# Nanobody mutations against a ketosteroid isomerase homolog

The surface covered by this nanobody combined helices, strands and loops of a ketosteroid isomerase homolog from Chitinophaga niabensis, mixing aromatic side chains with polar and acidic ones. All structures and effects described here came from computational prediction, not from measurement.

Target sequence: MQRILLSIILPLLFALPLKAQKDSVQRVINKEVWVPFIKAFNEGNTEAFLAVHSKDVSRVVENSIWDYKEYAQHTREGNAAMKEHKQAQKLELRFTRRVVNGNRAYDVGYYKGTATDADGTSRSYYGKFTVLLRKEKGQWKILMDQDSPEDASEATFQKASPME

Starting nanobody: QVQLQESGGGLVQAGGSLRLSCAASGIILSINILAWYRQTPGKQRERIAIIYPSGSTNYVDSVKGRFTISRDDAKNTMYLQMNSLIPEDTAVYYCNLLRQLGIQFETFWGRGTQVTVSS

The two are predicted to dock like this:
């Protein structure tokens, strides 16, 4: 009796509509990648920041593509400098396009950052991000990321969808 | 490619003045956090002056009132005016830039310039 009831319930749960299944995966990606990414970025926590990235990561910057080792070194140096200069950071992400297929995901959106310098002066900055993610050993990781300030503004950020 | 080049170091008598320059190529100084550091033998590198994109400045107590950090945006050059020099100011002086490009932060260092203050 108990085994039959569990079997009936389990198949119904796996038959969720395709959109609901994609929304559920995107919430897992938020929890495993984007929430800890934002927290680590704001805290200048190099280890926690790198932990959401694949060891195979490609970081696309203005004139180069960094592998994991290069990305780790630059992240460490940048965080150390921000700490020494007492710069505080607050990052917000919003999405315009999210796609999931199997163990791959593609996240496009805008970020708003607020930097507060030791003199109390704040400035906002914006960028567009494009990120490929891969599920690795049951966990989502950033496999490729690129961002640019081109065509990014408060207006484009406000039009994008908040993280759920 | 970003390059920072210090100049203006040398030998000076106590009580004298020097102006250090840091010329930059491949990067715009005025939108980044800029600093001067110095290092004496056997000690860690010390940040002594900082200038923010806003133009606000800060100094360590040992140089307040004697040193002035500034930048010339048209020449893409940072300066350290050093007055009332004392032998304890003898060090290698480095310019430093913290670049923010979106969410990416990078640091850049010059090669350093020697300042020697004789009594």
């Amino acid at each position: 009796m108990q085994r039959i009831l569990l079997s009936i319930i389990l198949p119904l749960l796996f038959a969720l509509p395709l959109k609901a299944q994609k929304d559920s995966v995107q919430r897992v990606i938020n929890k495993e990648v984007w929430v800890p990414f934002i927290k680590a970025f704001n805290e200048g926590n190099t280890e926690a920041f790198l932990a959401v990235h694949s060891k195979d990561v490609s970081r696309v910057v203005e004139n180069s593509i960094w592998d994991y080792k290069e990305y780790a070194q630059h992240t460490r140096e940048g965080n150390a400098a921000m700490k020494e200069h007492k710069q505080a950071q607050k990052l917000e992400l919003r999405f315009t396009r999210r796609v999931v297929n199997g163990n791959r995901a593609y996240d496009v959106g805008y970020y708003k950052g607020t930097a507060t310098d030791a003199d109390g002066t704040s400035r906002s900055y914006y960028g567009k991000f494009t990120v490929l993610l891969r599920k690795e050993k049951g966990q989502w990781k950033i496999l490729m990321d690129q961002d640019s300030p081109e065509d990014a503004s408060e207006a484009t950020f406000q039009k994008a969808s908040p993280m759920e | 490619q970003v390059q920072l080049q210090e100049s203006g170091g040398g030998l000076v008598q106590a009580g004298g003045s020097l102006r250090l320059s840091c010329a930059a190529s491949g990067i715009i100084l005025s939108i980044n956090i800029l600093a001067w550091y110095r290092q004496t033998p056997g000690k860690q590198r010390e940040r002594i002056a900082i200038i923010y994109p806003s133009g606000s400045t800060n100094y360590v107590d040992s140089v307040k009132g004697r040193f002035t950090i500034s930048r010339d945006d048209a020449k893409n050059t940072m300066y350290l005016q050093m007055n009332s020099l004392i032998p304890e100011d003898t060090a290698v002086y480095y310019c430093n830039l913290l670049r923010q490009l979106g969410i990416q932060f990078e640091t850049f260092w010059g090669r350093g310039t020697q300042v020697t203050v004789s009594s």

Numbering is sequential along each chain, without an antibody scheme. All mutations were in the nanobody, and each mutant was compared with the parent sequence, the best design up to that point.

## Leu29Val/Leu98Tyr

Leu29 in CDR1 had no stable target contact, while Leu98 in CDR3 lay against the target's helical Ala81 and His85. The pair was predicted to improve binding and became the parent sequence. Tyr98 additionally reached target Met82 and hydrogen-bonded to Gln87. Val29 stayed uninvolved, making tyrosine the likelier contributor, though neither was tested alone.

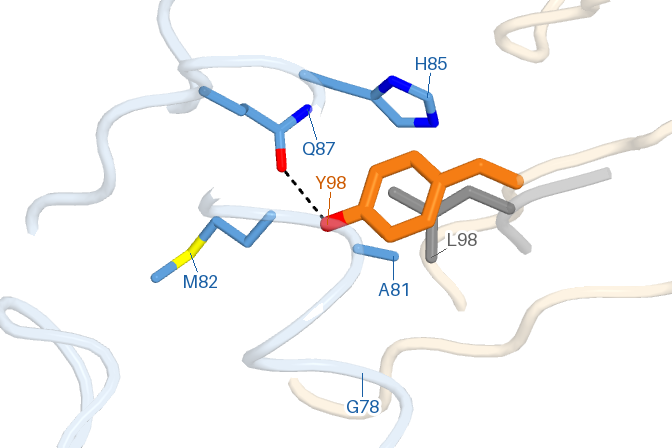
Leu98Tyr beside target Ala81, Met82, His85 and Gln87, with the old side chain gray, the new orange and target residues blue. Each close-up shows one of several predicted models, with close polar atoms joined by dashes; the text counts only contacts that most of the models share.

## Tyr52Gly/Asn96Arg

Tyr52 in CDR2 covered target Asp117, Ala118 and Asp119; Asn96 in CDR3 grazed His85. The calculation strongly disfavored this mutant. Arg96 formed a salt bridge with target Glu77, and the Gly52 backbone bonded to His85, but nanobody Ile33 and Tyr37 lost helix contacts. The lost packing may have outweighed these polar gains.

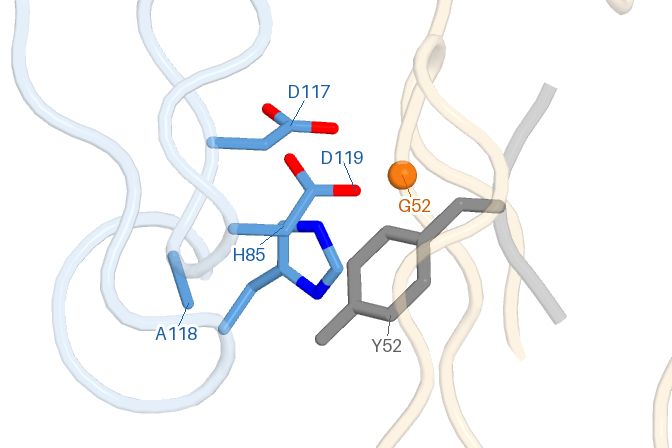
Tyr52Gly with target His85, Asp117, Ala118 and Asp119.

## Tyr98Val/Gly102Val

Tyr98 spanned target Ala81, Met82, His85 and Gln87, while Gly102 in CDR3 skimmed Tyr111, Tyr125 and Asp147. Binding was predicted to weaken greatly. Val98 retained only target Ala81. Val102 pressed against Tyr111 and Asp147, and its neighbor Gln100 lost a hydrogen bond to target Tyr125. Either mutation could have been responsible.

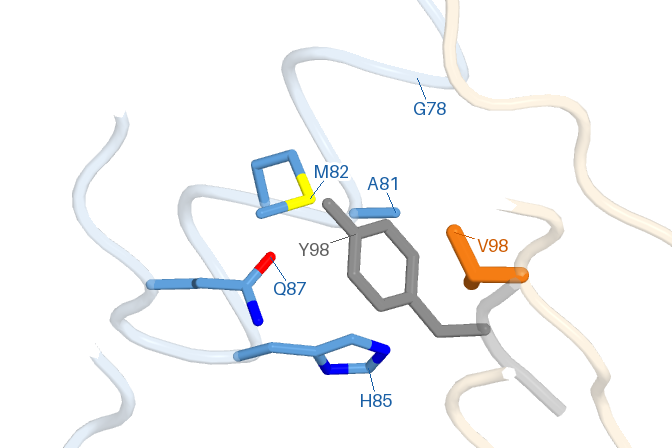
Tyr98Val near target Ala81, Met82, His85 and Gln87.

## Ser56Glu/Gly102Ile

Ser56 in CDR2 hydrogen-bonded to target Asp119, and Gly102 made only glancing contacts. These mutations were predicted to impair binding severely. No reliable binding arrangement emerged, leaving repulsion between Glu56 and target Asp119, or distortion of CDR3, as conjectures.

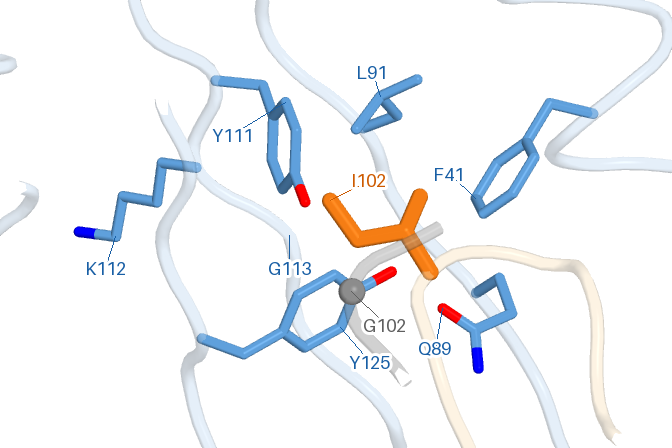
Gly102Ile laid onto the earlier design's pose, near target Phe41, Tyr111 and Tyr125.

## Ile33Leu/Gly102Tyr

Ile33 in CDR1 rested on target His85, and Gly102 sat lightly against the strands. The calculation disfavored the combination. Leu33 preserved the His85 contact and Tyr102 met target Asp147, so the contacts offered no clear explanation.

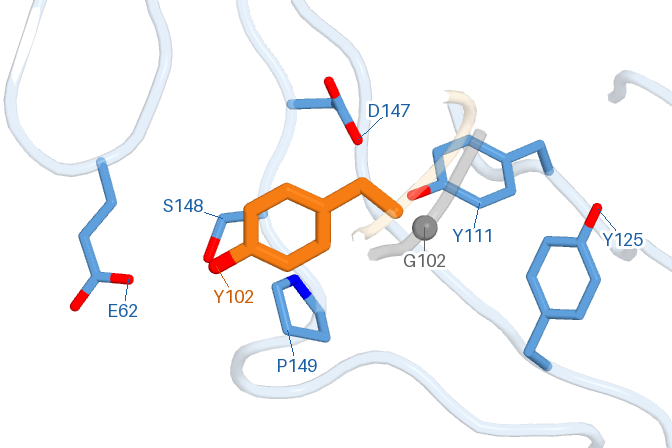
Gly102Tyr near target Tyr111, Tyr125 and Asp147.

## Ser54Thr/Ile103Trp

Ser54 in CDR2 hydrogen-bonded to target Asp119, while Ile103 in CDR3 nestled among Phe41, Leu91 and Tyr111. The mutant was predicted to weaken binding. Thr54 kept its bond, and Trp103 reached further, to target Trp34, Phe129 and Val131. However, nanobody Gln104 lost its bond to target Arg59, suggesting that the bulky ring shifted the loop.

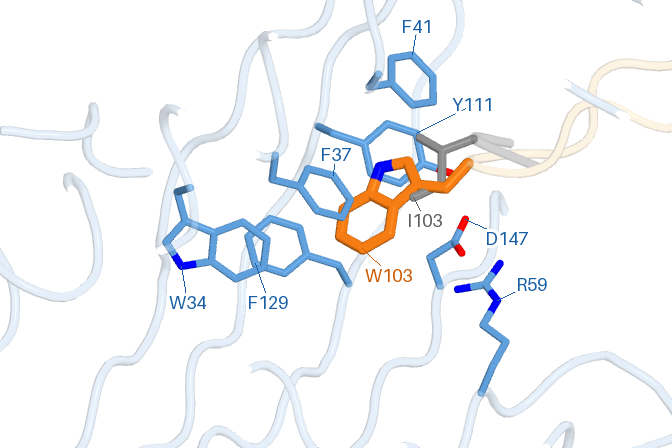
Ile103Trp among target Trp34, Phe37, Tyr111, Phe129 and Asp147.

## Tyr98Leu/Phe105Ile

Tyr98 lay along the target's helix and bonded to Gln87; Phe105 in CDR3 touched Phe41, Gly78, Met82 and Gln89. Predicted binding was essentially unchanged, and the parent sequence was retained. Leu98 kept target Ala81 and His85, while Ile105 kept Gly78 and Gln89. Apparently neither aromatic ring was indispensable.

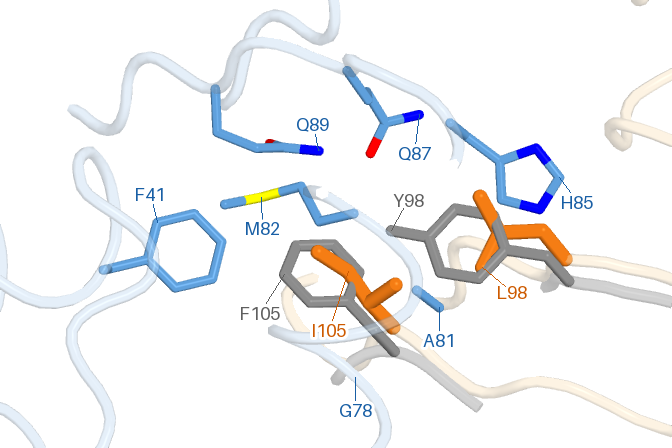
Tyr98Leu/Phe105Ile with target Gly78, Ala81, Met82, His85 and Gln89.

## Tyr52Leu/Leu101Lys

Tyr52 lay across target Asp117 to Asp119, and Leu101 in CDR3 only brushed Glu62. The calculation favored this pair, which was carried forward. Leu52 touched just Asp119, while Lys101 formed a salt bridge with target Glu62. Placing a positive charge beside that acid plausibly helped, although its effect was not isolated.

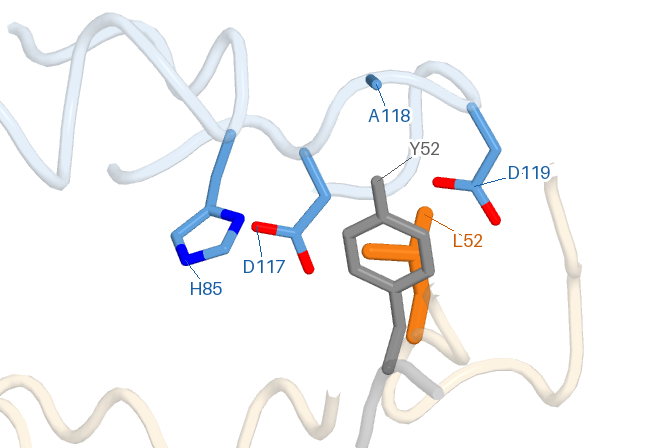
Tyr52Leu beside target Asp117, Ala118 and Asp119.

## Ile33Phe/Phe105Asp

Ile33 leaned on target His85, and Phe105 occupied the largely nonpolar patch around Phe41 and Met82. Predicted binding was badly impaired, and the complex could not be modelled with confidence. Burying aspartate there would probably be costly, but Phe33 may also have interfered.

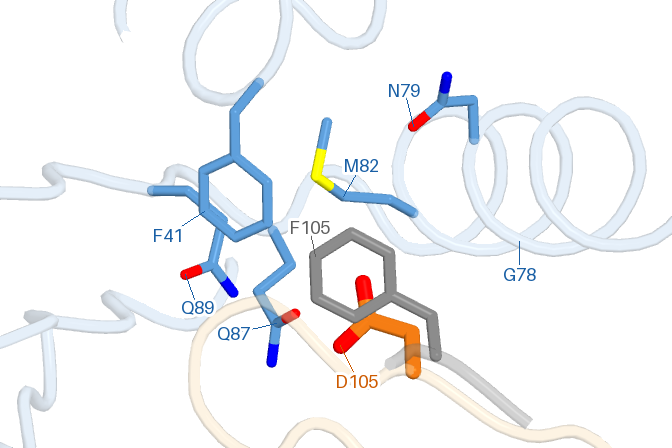
Phe105Asp laid onto the earlier design's pose, near target Phe41, Gly78, Met82 and Gln89.

## Ile33Ser/Ser54Gly

Ile33 contacted target His85, while Ser54 bonded to Asp119. Together the mutations were predicted to weaken binding. Ser33 and Asn96 gained hydrogen bonds to target His85, but framework Arg47 lost its own and approached the like-charged target Lys86. Gly54 could not replace the serine hydroxyl, another possible cost.

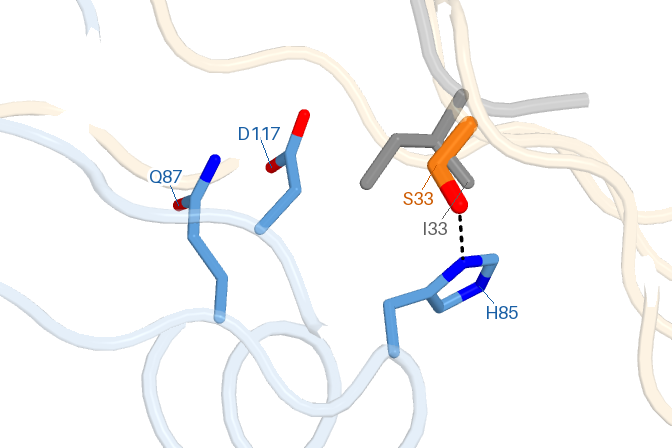
Ile33Ser with target His85, Gln87 and Asp117.

## Leu52Asn/Gly102Val

Leu52 rested against target Asp119, and Gly102 skimmed Tyr111 and Tyr125. This mutant was heavily disfavored by the calculation. Its placement was too uncertain to interpret, although every mutant so far that replaced Gly102 had fared poorly.

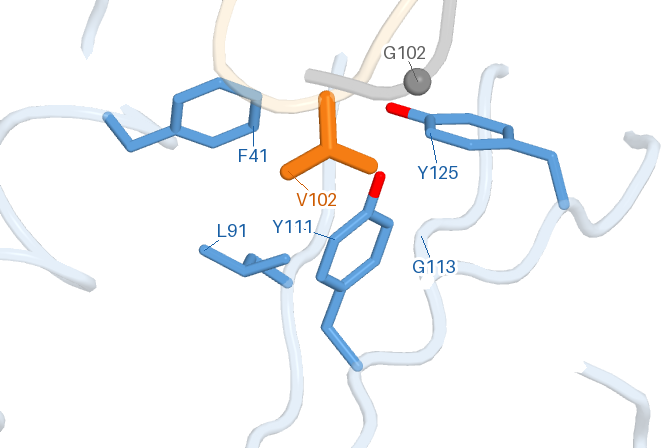
Gly102Val near target Phe41, Leu91, Tyr111 and Tyr125.

## Gly102Val

Here Gly102, in light contact with target Tyr111 and Tyr125, was changed alone. Binding was predicted to weaken sharply. Valine added little contact, while Gln100 left target Tyr125 and Lys101 lost its salt bridge to target Glu62. Glycine probably permitted a backbone shape that positioned both neighbors. Valine alone could thus account for the earlier losses involving it.

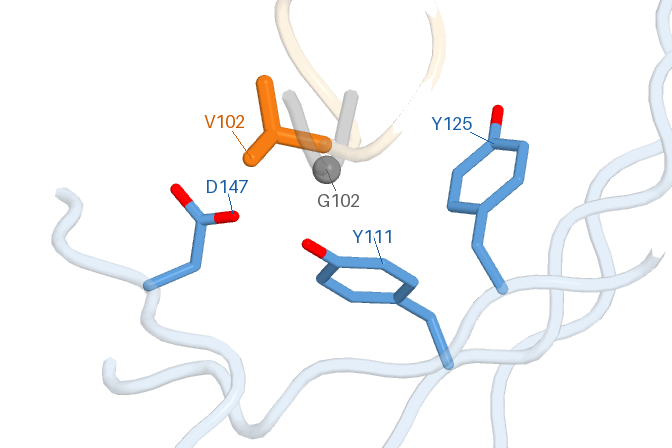
Gly102Val beside target Tyr111, Tyr125 and Asp147.

## Gly102Arg

The same glycine, next to target Tyr111 and Tyr125, became arginine. The calculation strongly disfavored it. Arg102 touched both tyrosines, hydrogen-bonded to Tyr111 and formed a salt bridge with target Asp147. These attractive contacts did not explain the result, which again suggested a need for glycine's backbone freedom.

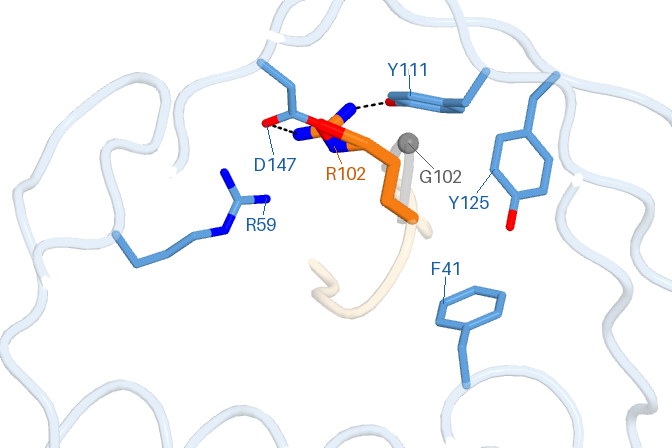
Gly102Arg with target Tyr111, Tyr125 and Asp147.

## Leu52Lys/Phe105Tyr

Leu52 touched target Asp119, while Phe105 sat against Phe41, Gly78, Met82 and Gln89. The pair was predicted to impair binding greatly. Lys52 paired with target Asp117, and Tyr105 bonded to Gln89 and Tyr125, but Ser54 and Ser56 both released target Asp119. Losing that anchor may have mattered, as may burying the new hydroxyl.

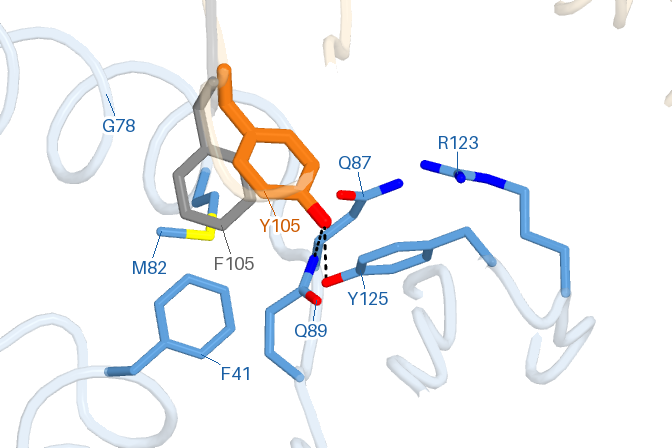
Phe105Tyr among target Phe41, Met82, Gln89 and Tyr125.

## Ile33Tyr/Tyr98Arg

Ile33 and Tyr98 both touched target His85, with Tyr98 also reaching Ala81, Met82 and Gln87. The mutant was predicted to bind far more weakly. Tyr33 moved toward target Gln87, Asp117 and Arg123, while Arg98 hydrogen-bonded to His85. Phe105 lost target Phe41, Gly78 and Gln89, suggesting that the long new side chains unsettled CDR3.

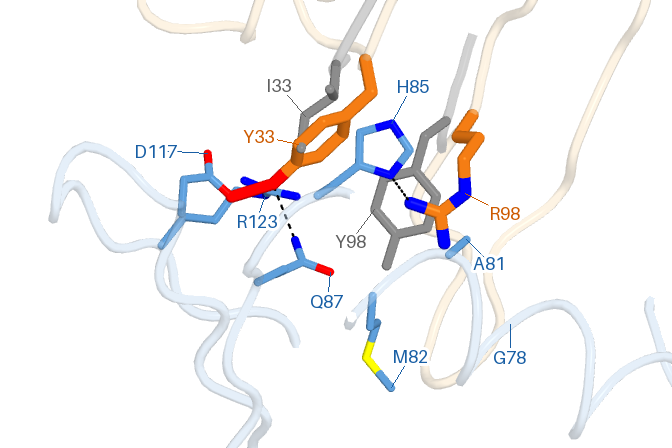
Ile33Tyr/Tyr98Arg with target Met82, His85, Gln87, Asp117 and Arg123.

## Tyr98Asn

Tyr98, which covered target Ala81, Met82 and His85 and bonded to Gln87, was replaced alone. This was predicted to strengthen binding, giving a new parent sequence. Asn98 and Asn96 hydrogen-bonded to target His85, and framework Tyr37 closed against it, although Phe105 lost target Phe41 and Gln89. A compact polar side chain apparently let the nanobody gather more closely around the histidine.

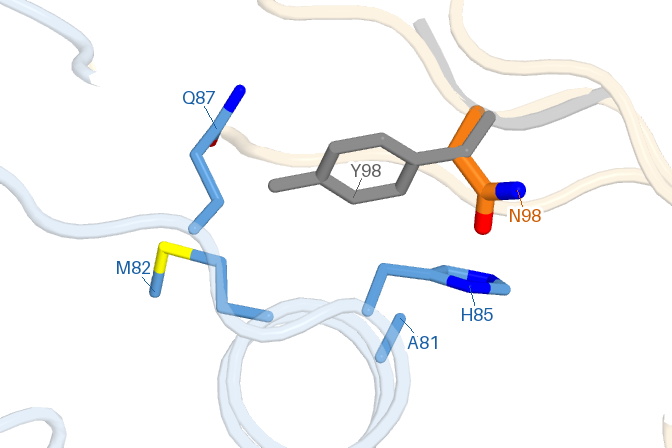
Tyr98Asn beside target Ala81, Met82, His85 and Gln87.

## Ile103Leu

Ile103 contacted target Phe41, Arg59 and Tyr111. Leucine made no appreciable difference to predicted binding and was not adopted. It fitted among target Phe37, Phe41, Leu91 and Tyr111, while Gln100 lost its bond to target Tyr125. This hydrophobic pocket seemed to accept either isomer.

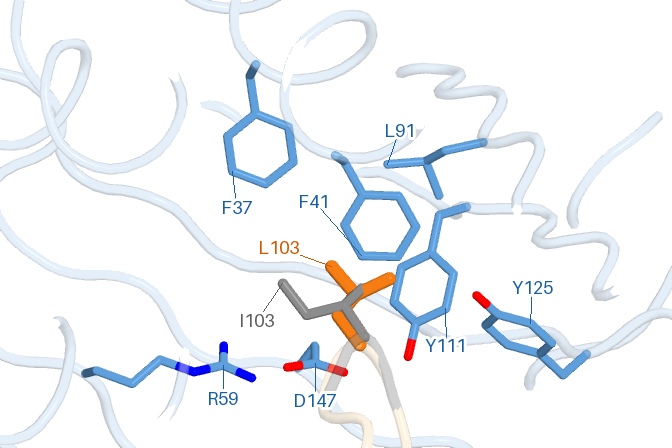
Ile103Leu among target Phe37, Phe41, Leu91 and Tyr111.

## Leu52Glu/Pro53Phe

Leu52 lay on target Asp119, and Pro53 in CDR2 grazed Asp117 and Arg123. The calculation rated this mutant about level with the parent sequence, which was kept. Phe53 spread over target Ala115 to Asp117 and Thr121 to Arg123. Glu52 bonded to target Gln87 but sat near Asp117, so repulsion may have offset the added packing.

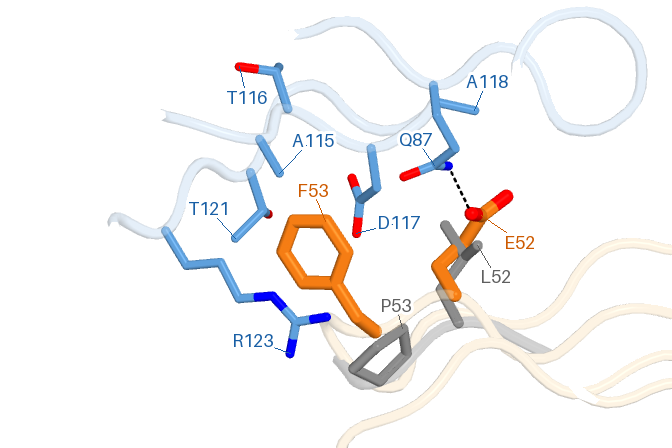
Leu52Glu/Pro53Phe with target Gln87, Ala115, Asp117, Thr121 and Arg123.

## The resulting design and what the predictions favored

The best design carried Leu29Val/Tyr52Leu/Leu98Asn/Leu101Lys. It was predicted to bind far more strongly than the starting nanobody, with a confidently modelled interface.

Final nanobody: QVQLQESGGGLVQAGGSLRLSCAASGIIVSINILAWYRQTPGKQRERIAIILPSGSTNYVDSVKGRFTISRDDAKNTMYLQMNSLIPEDTAVYYCNLNRQKGIQFETFWGRGTQVTVSS

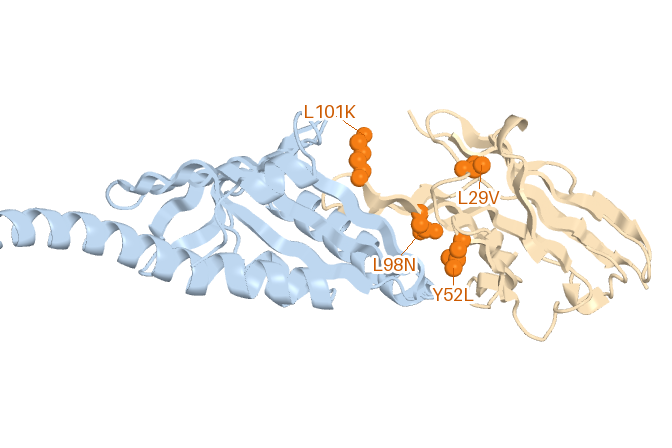
The final complex, with the target pale blue, the nanobody pale orange and side chains that differ from the start as orange spheres.

The predictions favored surrounding target His85 with packing from nanobody Ile33, Tyr37 and Ile50 and hydrogen bonds from Arg47, Asn96 and Asn98. Only asparagine at 98 showed a benefit in isolation. On the acidic loops, the preferred design placed Leu52 and the small hydroxyl side chains of Ser54 and Ser56 against target Asp119, and Lys101 opposite target Glu62.

In CDR3, Gln100 bonded to target Gln89 and Tyr125. Position 103 suited isoleucine or leucine against target Phe41 and Tyr111, and position 105 suited a nonpolar side chain beside target Gly78.

Above all, the predictions favored keeping Gly102, since aliphatic, aromatic and charged replacements all appeared in disfavored mutants. Evidence from paired mutations also cautioned against replacing Ile33, putting tryptophan at 103, making 105 polar or disturbing the serines at target Asp119. Extra contacts and salt bridges often failed to improve predicted binding, particularly when existing ones were displaced.